# A Two-Helix Minibinder on an SLH Domain-Containing Protein

A tryptophan is the most distinctive residue of this site: a broad, flat aromatic surface among lysines, small polar residues and a few nonpolar side chains. The target is an SLH domain-containing protein from Acidobacteriota, and SLH domains are best known for anchoring proteins to the bacterial cell surface.

Target sequence: MPETPKEKLKKMTAWSSDPVLTEAEVDELLGQSSLMDAAGLGPLDEQWTPTYDLNAAAAAGWMIKAGRASELTEVDPPGSGIMTSQVFQNCLTLARVYRAKVRMSLSVR

The tryptophan is W62. Near it in the site are the target's N90 and L94. Elsewhere lie the target's lysines K8, K11 and K101, its acidic residues E3 and D18, and a nonpolar group that includes V87 and V97.

The binder is a 70-residue minibinder whose two helices, joined by a loop, both face the target.

Starting design: DDDLDIDYLRAIQNIIRFTQRIIDYLIYQLSQSDDGDDGDDDDDLEALLQQLIKINFEALKLVVEFFRDH

Modelled complex:
């Protein structure tokens, strides 16, 4: 059976990897990314076919993870060369990748 | 004592550096993907990224805990 939009968003955001996203947060990201469907109906219409900008949702998800990564204690022990901000930078970079893809998710008229 | 600690940290640093290079490469590949066609079939890229990000995070966590304990 086809993958649901929620299952795809979970994969796109690596939701189960630290910094994790909760199930409720994934649902919220989907709801915030609702699009008009092919018939021009919005999410408030009962006949709306669930349609989402998953790239926008994923970008927002990685920004949430970035905020959580920034709460980690940054420790750069002398002479170690360790960059604890690396987790934060990975999250930001992925958020930017998905944000750049948003232009391609415009609905078809 | 200090030499052993430095060798242990150097090994973890190498793990972090190596996995980050692969992460950077995979993120670049993902940024090149035109997902208007078969973008949904990039599950292997996203799954591998998820695994490597997890490994990278666990290695960083071990270093932080090591210095806090010593």
């Amino acid at each position: 059976m086809p993958e649901t939009p929620k299952e795809k968003l979970k994969k796109m955001t690596a939701w189960s990897s630290d910094p994790v996203l909760t199930e409720a947060e994934v649902d919220e990201l989907l709801g915030q990314s609702s699009l008009m469907d092919a018939a021009g109906l919005g999410p408030l219409d009962e006949q709306w076919t669930p349609t989402y900008d998953l790239n926008a949702a994923a970008a927002a998800g990685w920004m949430i993870k970035a905020g959580r990564a920034s709460e980690l204690t940054e420790v750069d022990p002398p002479g170690s060369g360790i960059m604890t901000s690396q987790v934060f930078q990975n999250c930001l970079t992925l958020a930017r990748v998905y944000r750049a893809k948003v232009r391609m998710s415009l609905s078809v008229r | 004592d200090d030499d052993l600690d430095i060798d242990y940290l150097r090994a973890i640093q190498n793990i972090i550096r190596f996995t980050q290079r692969i992460i950077d490469y995979l993120i670049y590949q993902l940024s090149q993907s035109d997902d208007g066609d078969d973008g949904d079939d990039d599950d292997d890229l996203e799954a591998l990224l998820q695994q490597l990000i997890k490994i990278n995070f666990e290695a960083l966590k071990l270093v932080v805990e090591f210095f806090r304990d010593h």

In this design, the binder's I53 lay against the target's W62, its L30 against V97 and Y98, and its F57 against D18 and V87. The binder's Q20 hydrogen-bonded to the target's Q86 and N90, while its E46 touched M12 and hydrogen-bonded to Y98.

Nothing here was measured: structures and outcomes alike are a model's predictions, and no binding experiment stands behind them. Each trial was compared with the incumbent, the best design up to that point.

## Around W62 and L94

Trial 1 combined D35->G, in the binder's loop, with I53->M, on its second helix. The pair ranked higher than the incumbent, and both mutations were carried forward. Residue 35 touched nothing on the target before or after. I53 had rested against the target's W62; M53 reached both W62 and L94, although the binder's I27 lost its contact with T93. Methionine's longer nonpolar side chain probably suited this patch, but the trial did not separate the two mutations.

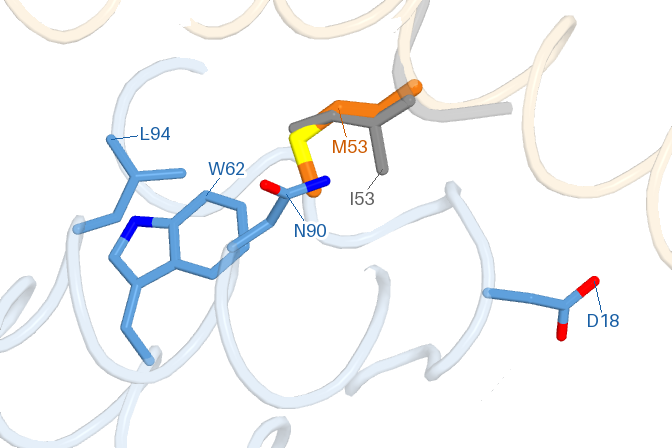
Binder mutation I53->M beside the target's D18, W62, N90 and L94, with the old side chain in gray, the new one in orange and the target's residues in blue. Each close-up shows one of several predicted models, with close polar atoms joined by dashes; a bond that most other predictions lack is treated as absent in the text.

Trial 2 brought together Q20->M, M53->F and F67->Y. This version ranked lower, so the incumbent stayed. F53 kept W62 and L94 and added the target's N90. M20 touched Q86 but lost Q20's hydrogen bond to N90, and Y67 kept P77 while losing S80. The binder's Q50 also lost a hydrogen bond to S16, and L49 its contact with L94. One likely cost was at position 20, where methionine's nonpolar side chain could not replace the amide's hydrogen bond.

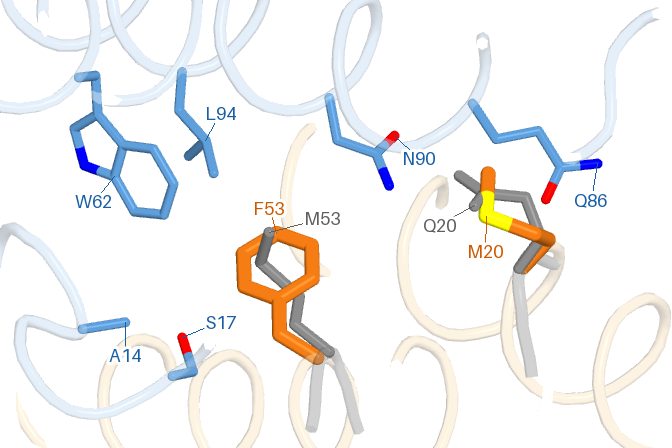
Binder mutations M53->F and Q20->M near the target's A14, S17, W62, Q86, N90 and L94.

## Beside V97, Y98 and K101

In trial 3 the mutations were L30->Y, on the first helix, and N56->Q, on the second. The design ranked far lower, and the incumbent was kept. On paper Y30 gained: it touched the target's V97, Y98 and K101 and hydrogen-bonded to Y98. However, the hydrogen bond from residue 30's backbone to K101 was gone, as was the salt bridge between the binder's E46 and the target's K8. Q56 formed a hydrogen bond to N90 where N56 had only grazed Q86 and N90. The contacts do not account for so large a drop; tyrosine's extra bulk may have been hard to fit.

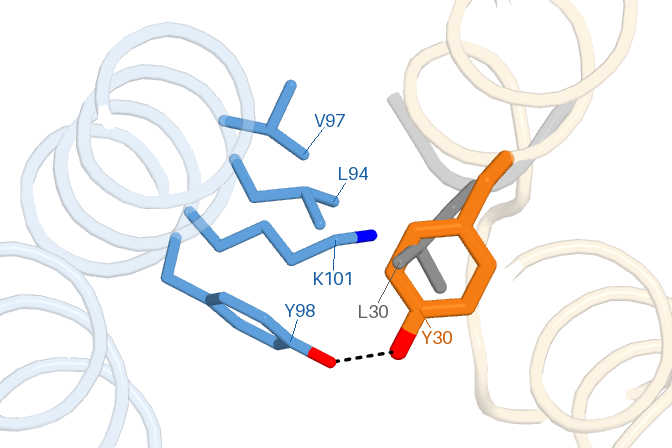
Binder mutation L30->Y beside the target's L94, V97, Y98 and K101.

## Around K8, M12 and Y98

Trial 4 joined E46->D to V63->W, both on the second helix. It ranked lower, leaving the incumbent in place. E46 had held a salt bridge to the target's K8, a contact with M12 and a hydrogen bond to Y98. D46 had none of these and touched only K11. Meanwhile W63 rested against P77, S80 and I82, where V63 had hardly reached the target. Aspartate carries the same charge as glutamate on a shorter side chain, which may explain the lost partners at 46.

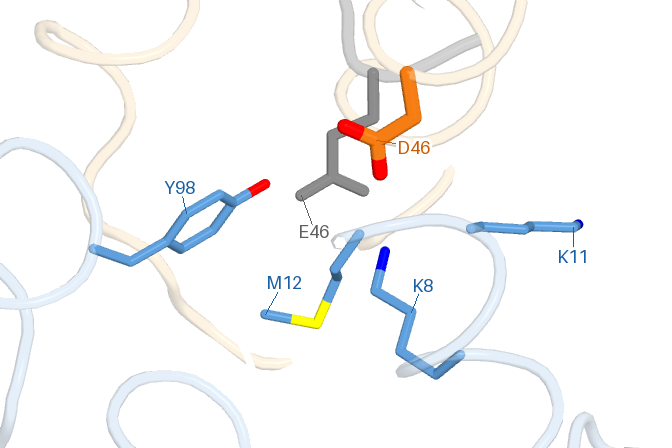
Binder mutation E46->D near the target's K8, K11, M12 and Y98.

## Around D18, V87 and T84

Trial 5 tested F57->M with L60->E. Together they ranked below the incumbent, which was retained. F57 had touched the target's D18, L72 and V87; M57 kept D18 and V87 but exchanged L72 for P19. L60 had lain against T84, whereas E60 met M83. The binder also gained a hydrogen bond from Q50 to S17 and a salt bridge from K61 to D18, yet the ranking still fell. A charged glutamate beside nonpolar M83 is a plausible part of the cost.

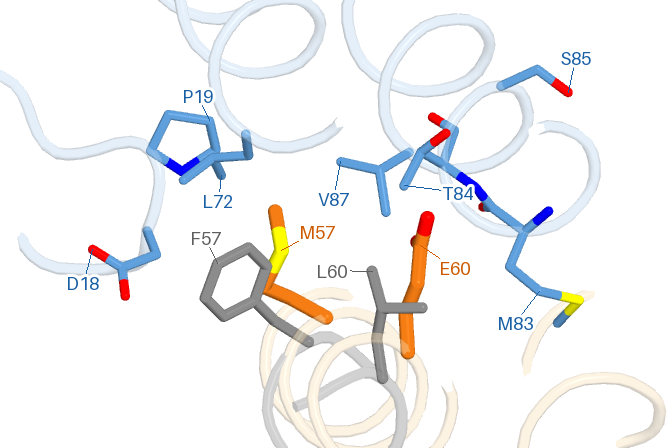
Binder mutations F57->M and L60->E near the target's D18, P19, L72, M83, T84, S85 and V87.

## From E3 and K11 to S80 and M83

Trial 6 carried S31->A, on the first helix, and D43->E, at the start of the second. It ranked higher and became the incumbent. A31 kept the contact with the target's V97. E43, like D43, sat near E3, a residue of the same charge, but its salt bridge moved from K8 to K11. The binder's N56 gained a hydrogen bond to Q86, while E46 lost its salt bridge to K8. Alanine may simply have been the better match for nonpolar V97; the part played by E43 remains unresolved.

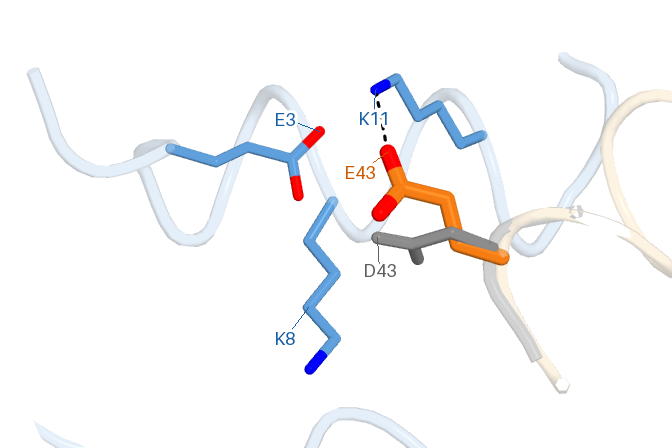
Binder mutation D43->E beside the target's E3, K8 and K11.

Trial 7 put D38->S, N56->Q and V63->W into that design. The combination ranked higher, and all three were carried forward. S38, in the loop, made no steady contact, nor had D38. Q56 hydrogen-bonded to the target's N90 instead of Q86. W63 rested against S80 and M83, where V63 had no steady partner, and the binder's Q13 and I16 also came to touch M83. The large aromatic side chain probably helped cover this nonpolar residue, though the gain belongs to the set.

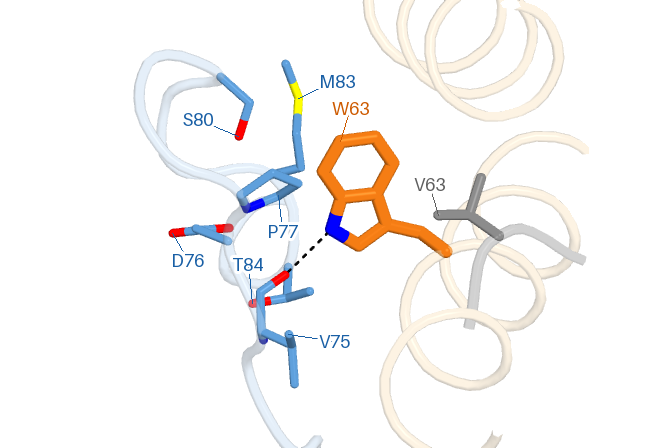
Binder mutation V63->W near the target's V75, D76, P77, S80, M83 and T84.

## D18, L94 and T84

Trial 8 introduced Q13->I and F57->N. The design ranked lower, and the incumbent stayed. I13 lost Q13's contact with the target's M83. N57 formed a hydrogen bond to the backbone of D18 but gave up the contacts F57 had made with D18 and V87. Small, polar asparagine was probably a poor substitute for phenylalanine beside nonpolar V87.

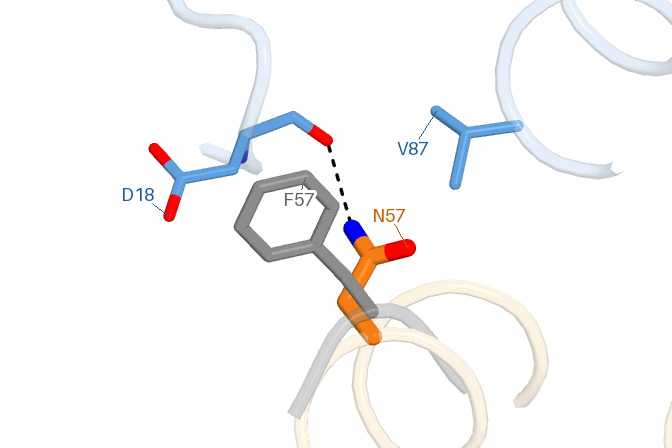
Binder mutation F57->N beside the target's D18 and V87.

Trial 9 changed G39->A and L49->I, both on the second helix. The ranking was essentially unchanged, and the incumbent was kept. G39 had only brushed the target's K8, and A39 had no steady contact. I49 rested more fully against L94 than L49 had. Around them, contacts were traded: Q50 hydrogen-bonded to the backbone of K11 rather than to S16, and L30 lost Y98. Leucine and isoleucine are equally large and nonpolar, which fits the small effect.

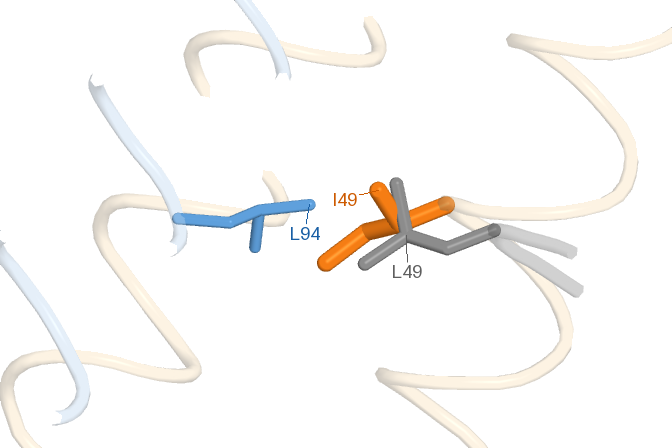
Binder mutation L49->I beside the target's L94.

Trial 10 consisted of L60->V and R68->F. It ranked about level with the incumbent, which was not replaced. V60 still touched the target's M83 and T84, as L60 had. F68 lay against P77, whereas R68 had no steady contact, but this addition brought no visible benefit. Valine is smaller than leucine but equally nonpolar, so it may have been an adequate stand-in.

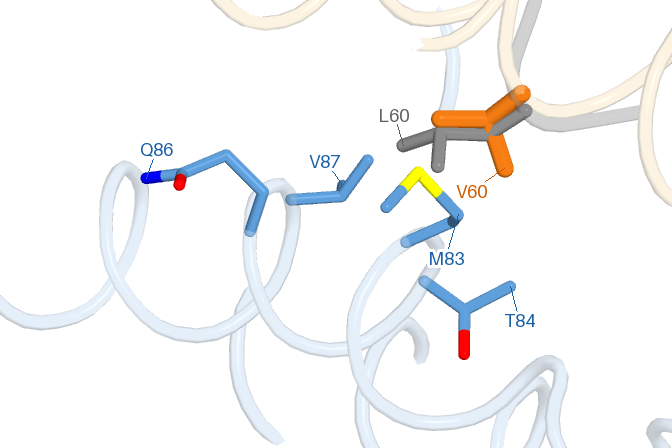
Binder mutation L60->V near the target's M83, T84, Q86 and V87.

## Q86, N90 and K11

Trial 11 grouped I16->M, Q20->K and R68->Q. The outcome was a lower rank, with the incumbent unchanged. M16 kept the contact with the target's M83, and residue 68 had no steady contact in either form. K20 still touched Q86 but lost Q20's hydrogen bonds to Q86 and N90. The binder's I27 also lost T93, and Q50 its hydrogen bond to S17. The missing hydrogen bonds at 20 are the likeliest reason, though not an isolated one.

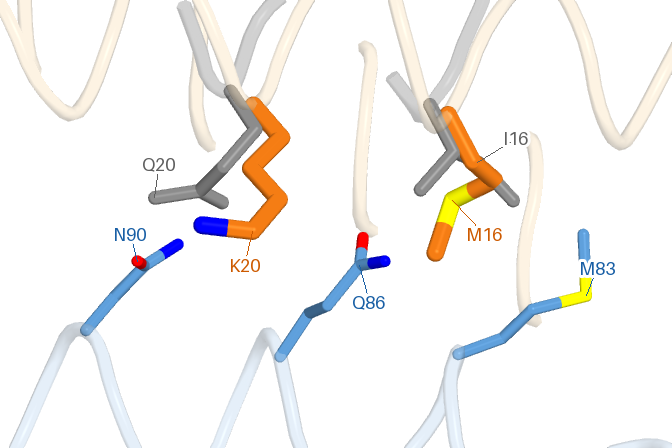
Binder mutations Q20->K and I16->M near the target's M83, Q86 and N90.

Trial 12 paired E43->T with L60->I. Its rank matched the incumbent's closely, and nothing was carried forward. T43 only skimmed the target's K8 and K11, giving up E43's salt bridge to K11 but also its closeness to like-charged E3. I60 kept both of L60's contacts, M83 and T84. At 43, a lost attraction and a relieved repulsion may have roughly cancelled.

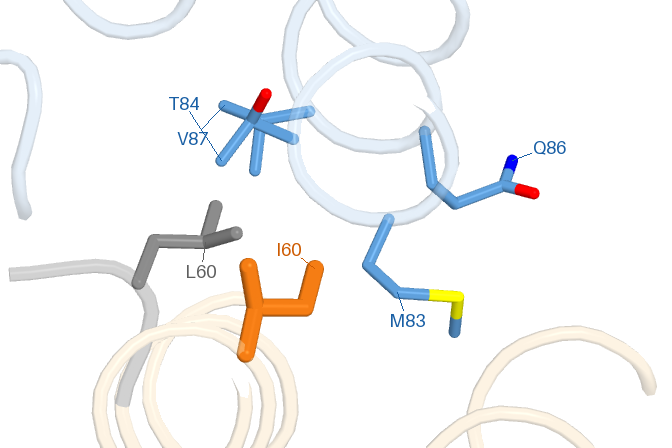
Binder mutation L60->I near the target's M83, T84, Q86 and V87.

## M12, Y98 and V97

Trial 13 combined Q13->H with E46->I. This design ranked lower than the incumbent, which remained in place. H13 kept Q13's contact with the target's M83. I46 still touched M12 but no longer had the hydrogen bond to Y98, which isoleucine's wholly nonpolar side chain cannot make. That loss probably mattered.

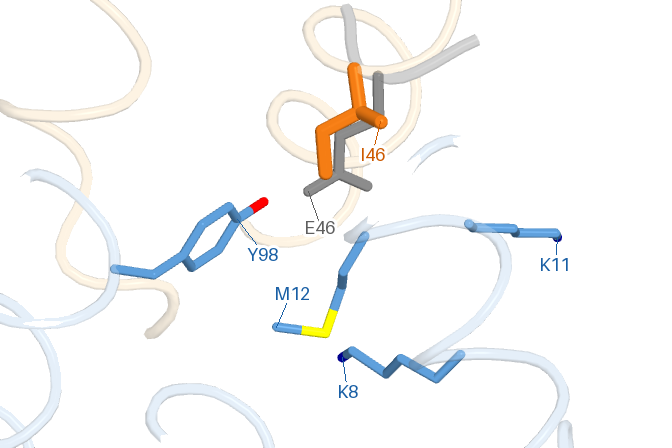
Binder mutation E46->I near the target's K8, K11, M12 and Y98.

Trial 14 placed A31->R alongside E46->D. The pair ranked lower, and the incumbent stood. R31 only grazed the target's T93, V97 and K101, where A31 had rested against V97. D46 kept the hydrogen bond to Y98 this time but exchanged M12 for K11. The binder's Q13 and I16 also lost M83. Arginine's positive charge near K101 was probably unhelpful, though D46 may have contributed too.

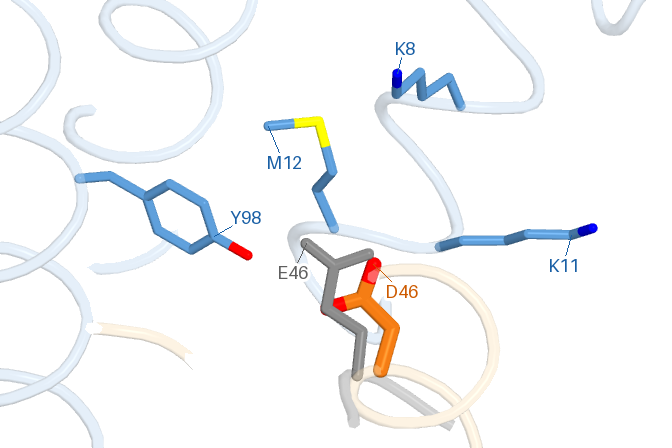
Binder mutation E46->D near the target's K8, K11, M12 and Y98.

## Beside T93 and L94

Trial 15 made three mutations, I27->L, E43->D and R68->I. It ranked about the same, so the incumbent was retained. L27 kept both of I27's target contacts, T93 and L94. D43 formed salt bridges to K8 and K11, and I68 had no steady contact. Elsewhere the binder's L30 lost Y98 and E46 lost M12, while L49 gained L94. The close match in size and polarity at 27, and in charge at 43, fits the small effect.

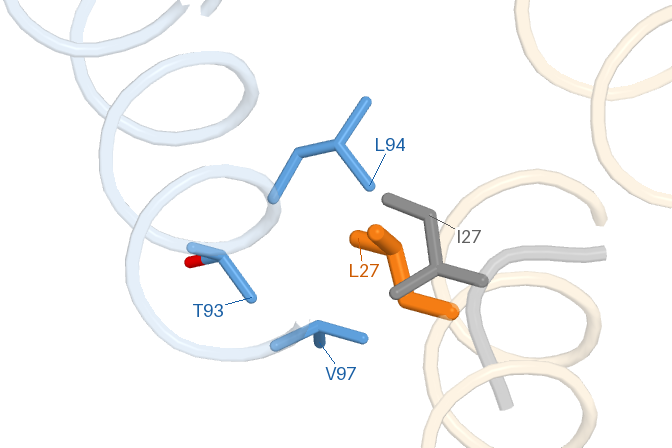
Binder mutation I27->L beside the target's T93, L94 and V97.

Trial 16 assembled R17->Y, I27->Y, E43->Q and R68->Q. It ranked far lower, and the incumbent was kept. The model gave no trustworthy placement for this variant, so its contacts cannot be compared. In the incumbent, I27 touched the target's T93 and L94, E43 bridged to K11, and R17 and R68 had no steady contact. Tyrosine at 27, bulkier and more polar than isoleucine, is one suspect, but the cause remains open.

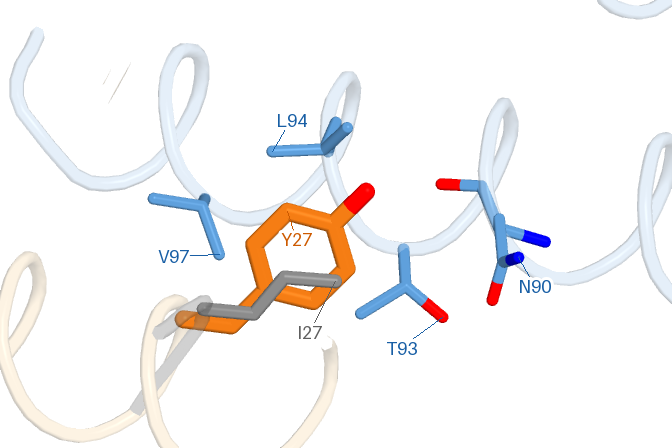
Binder mutation I27->Y, laid onto the earlier design's pose, near the target's N90, T93, L94 and V97.

## From D18 to Q86

Trial 17 united Q13->R, N14->R, K54->Q and L60->I. It ranked higher, and all four mutations entered the incumbent. R13 gave up Q13's contact with the target's M83, and R14, like N14, had no steady contact. I60 kept T84 but not M83. The clearest gain was at 54: K54 had only skimmed S17, whereas Q54 rested against S17 and hydrogen-bonded to both the side chain and backbone of D18. Glutamine's polar amide probably helped there, though the four were never separated.

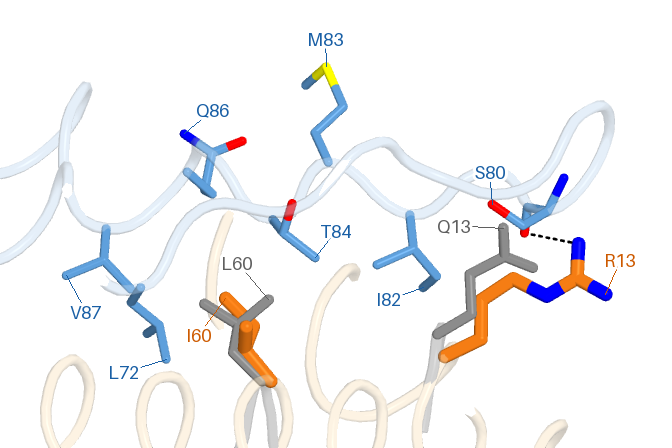
Binder mutations L60->I and Q13->R near the target's L72, S80, I82, M83, T84, Q86 and V87.

Trial 18 applied Q20->D, L49->I and E65->A. The result ranked lower, and the incumbent held. D20 just grazed the target's N90, losing Q20's hydrogen bonds to Q86 and N90. I49 brushed L94 much as L49 had, and residue 65 had no steady contact in either form. The binder's L30 also lost Y98. Aspartate's shorter side chain probably could not serve both partners.

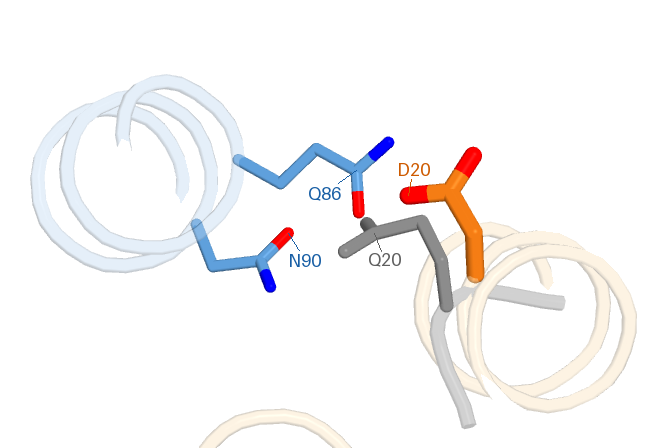
Binder mutation Q20->D beside the target's Q86 and N90.

## The Best Design

The best design overall was the one from trial 17, which ranked far higher than the starting design.

Final design: DDDLDIDYLRAIRRIIRFTQRIIDYLIYQLAQSDGGDSGDDDEDLEALLQQLMQIQFEAIKLWVEFFRDH

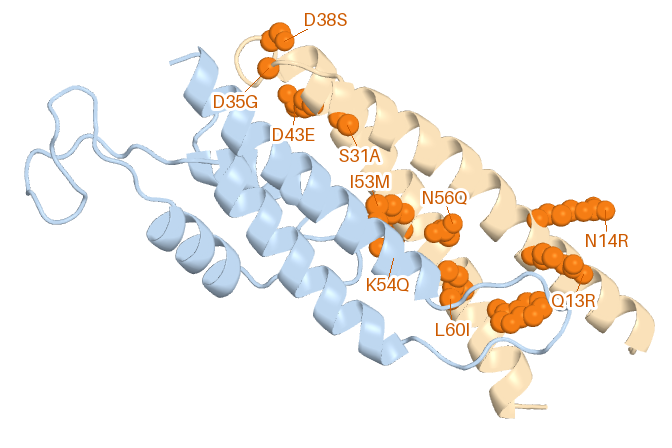
The whole final complex, with the target in pale blue, the binder in pale orange and the side chains that differ from the start as orange spheres.

## What This Target Wants from a Binder

The predictions favor a binder that matches each patch of the site in kind. Beside the target's W62 and L94, they favor a flexible nonpolar side chain, M53, with isoleucine or leucine at 27 and at 49. Beside V97 and Y98 they favor leucine at 30 and small alanine at 31. Tyrosine at 30 and arginine at 31 both appeared in lower-ranked designs.

Q20 is the most consistent polar position. Methionine, lysine and aspartate each lost hydrogen bonding there, and each came with a lower rank, though always in company. Q56 adds a hydrogen bond to N90, and Q54 serves D18.

Facing K8, K11, M12 and Y98, the predictions favor glutamate at 46; aspartate and isoleucine both accompanied lower ranks. Position 43 is more forgiving: glutamate, aspartate and threonine ranked about alike in the later designs.

Near V87, phenylalanine at 57 looks preferable to methionine or asparagine. At 60, leucine, valine and isoleucine all appear acceptable, while glutamate is best avoided. W63 covers S80 and belonged to a higher-ranked set, though it also appeared in a lower-ranked pair.

Most of this evidence comes from combined mutations, so these are preferences to test, one position at a time where possible. Mutations at positions without steady target contact, such as 14, 35 and 38, teach little about the interface itself.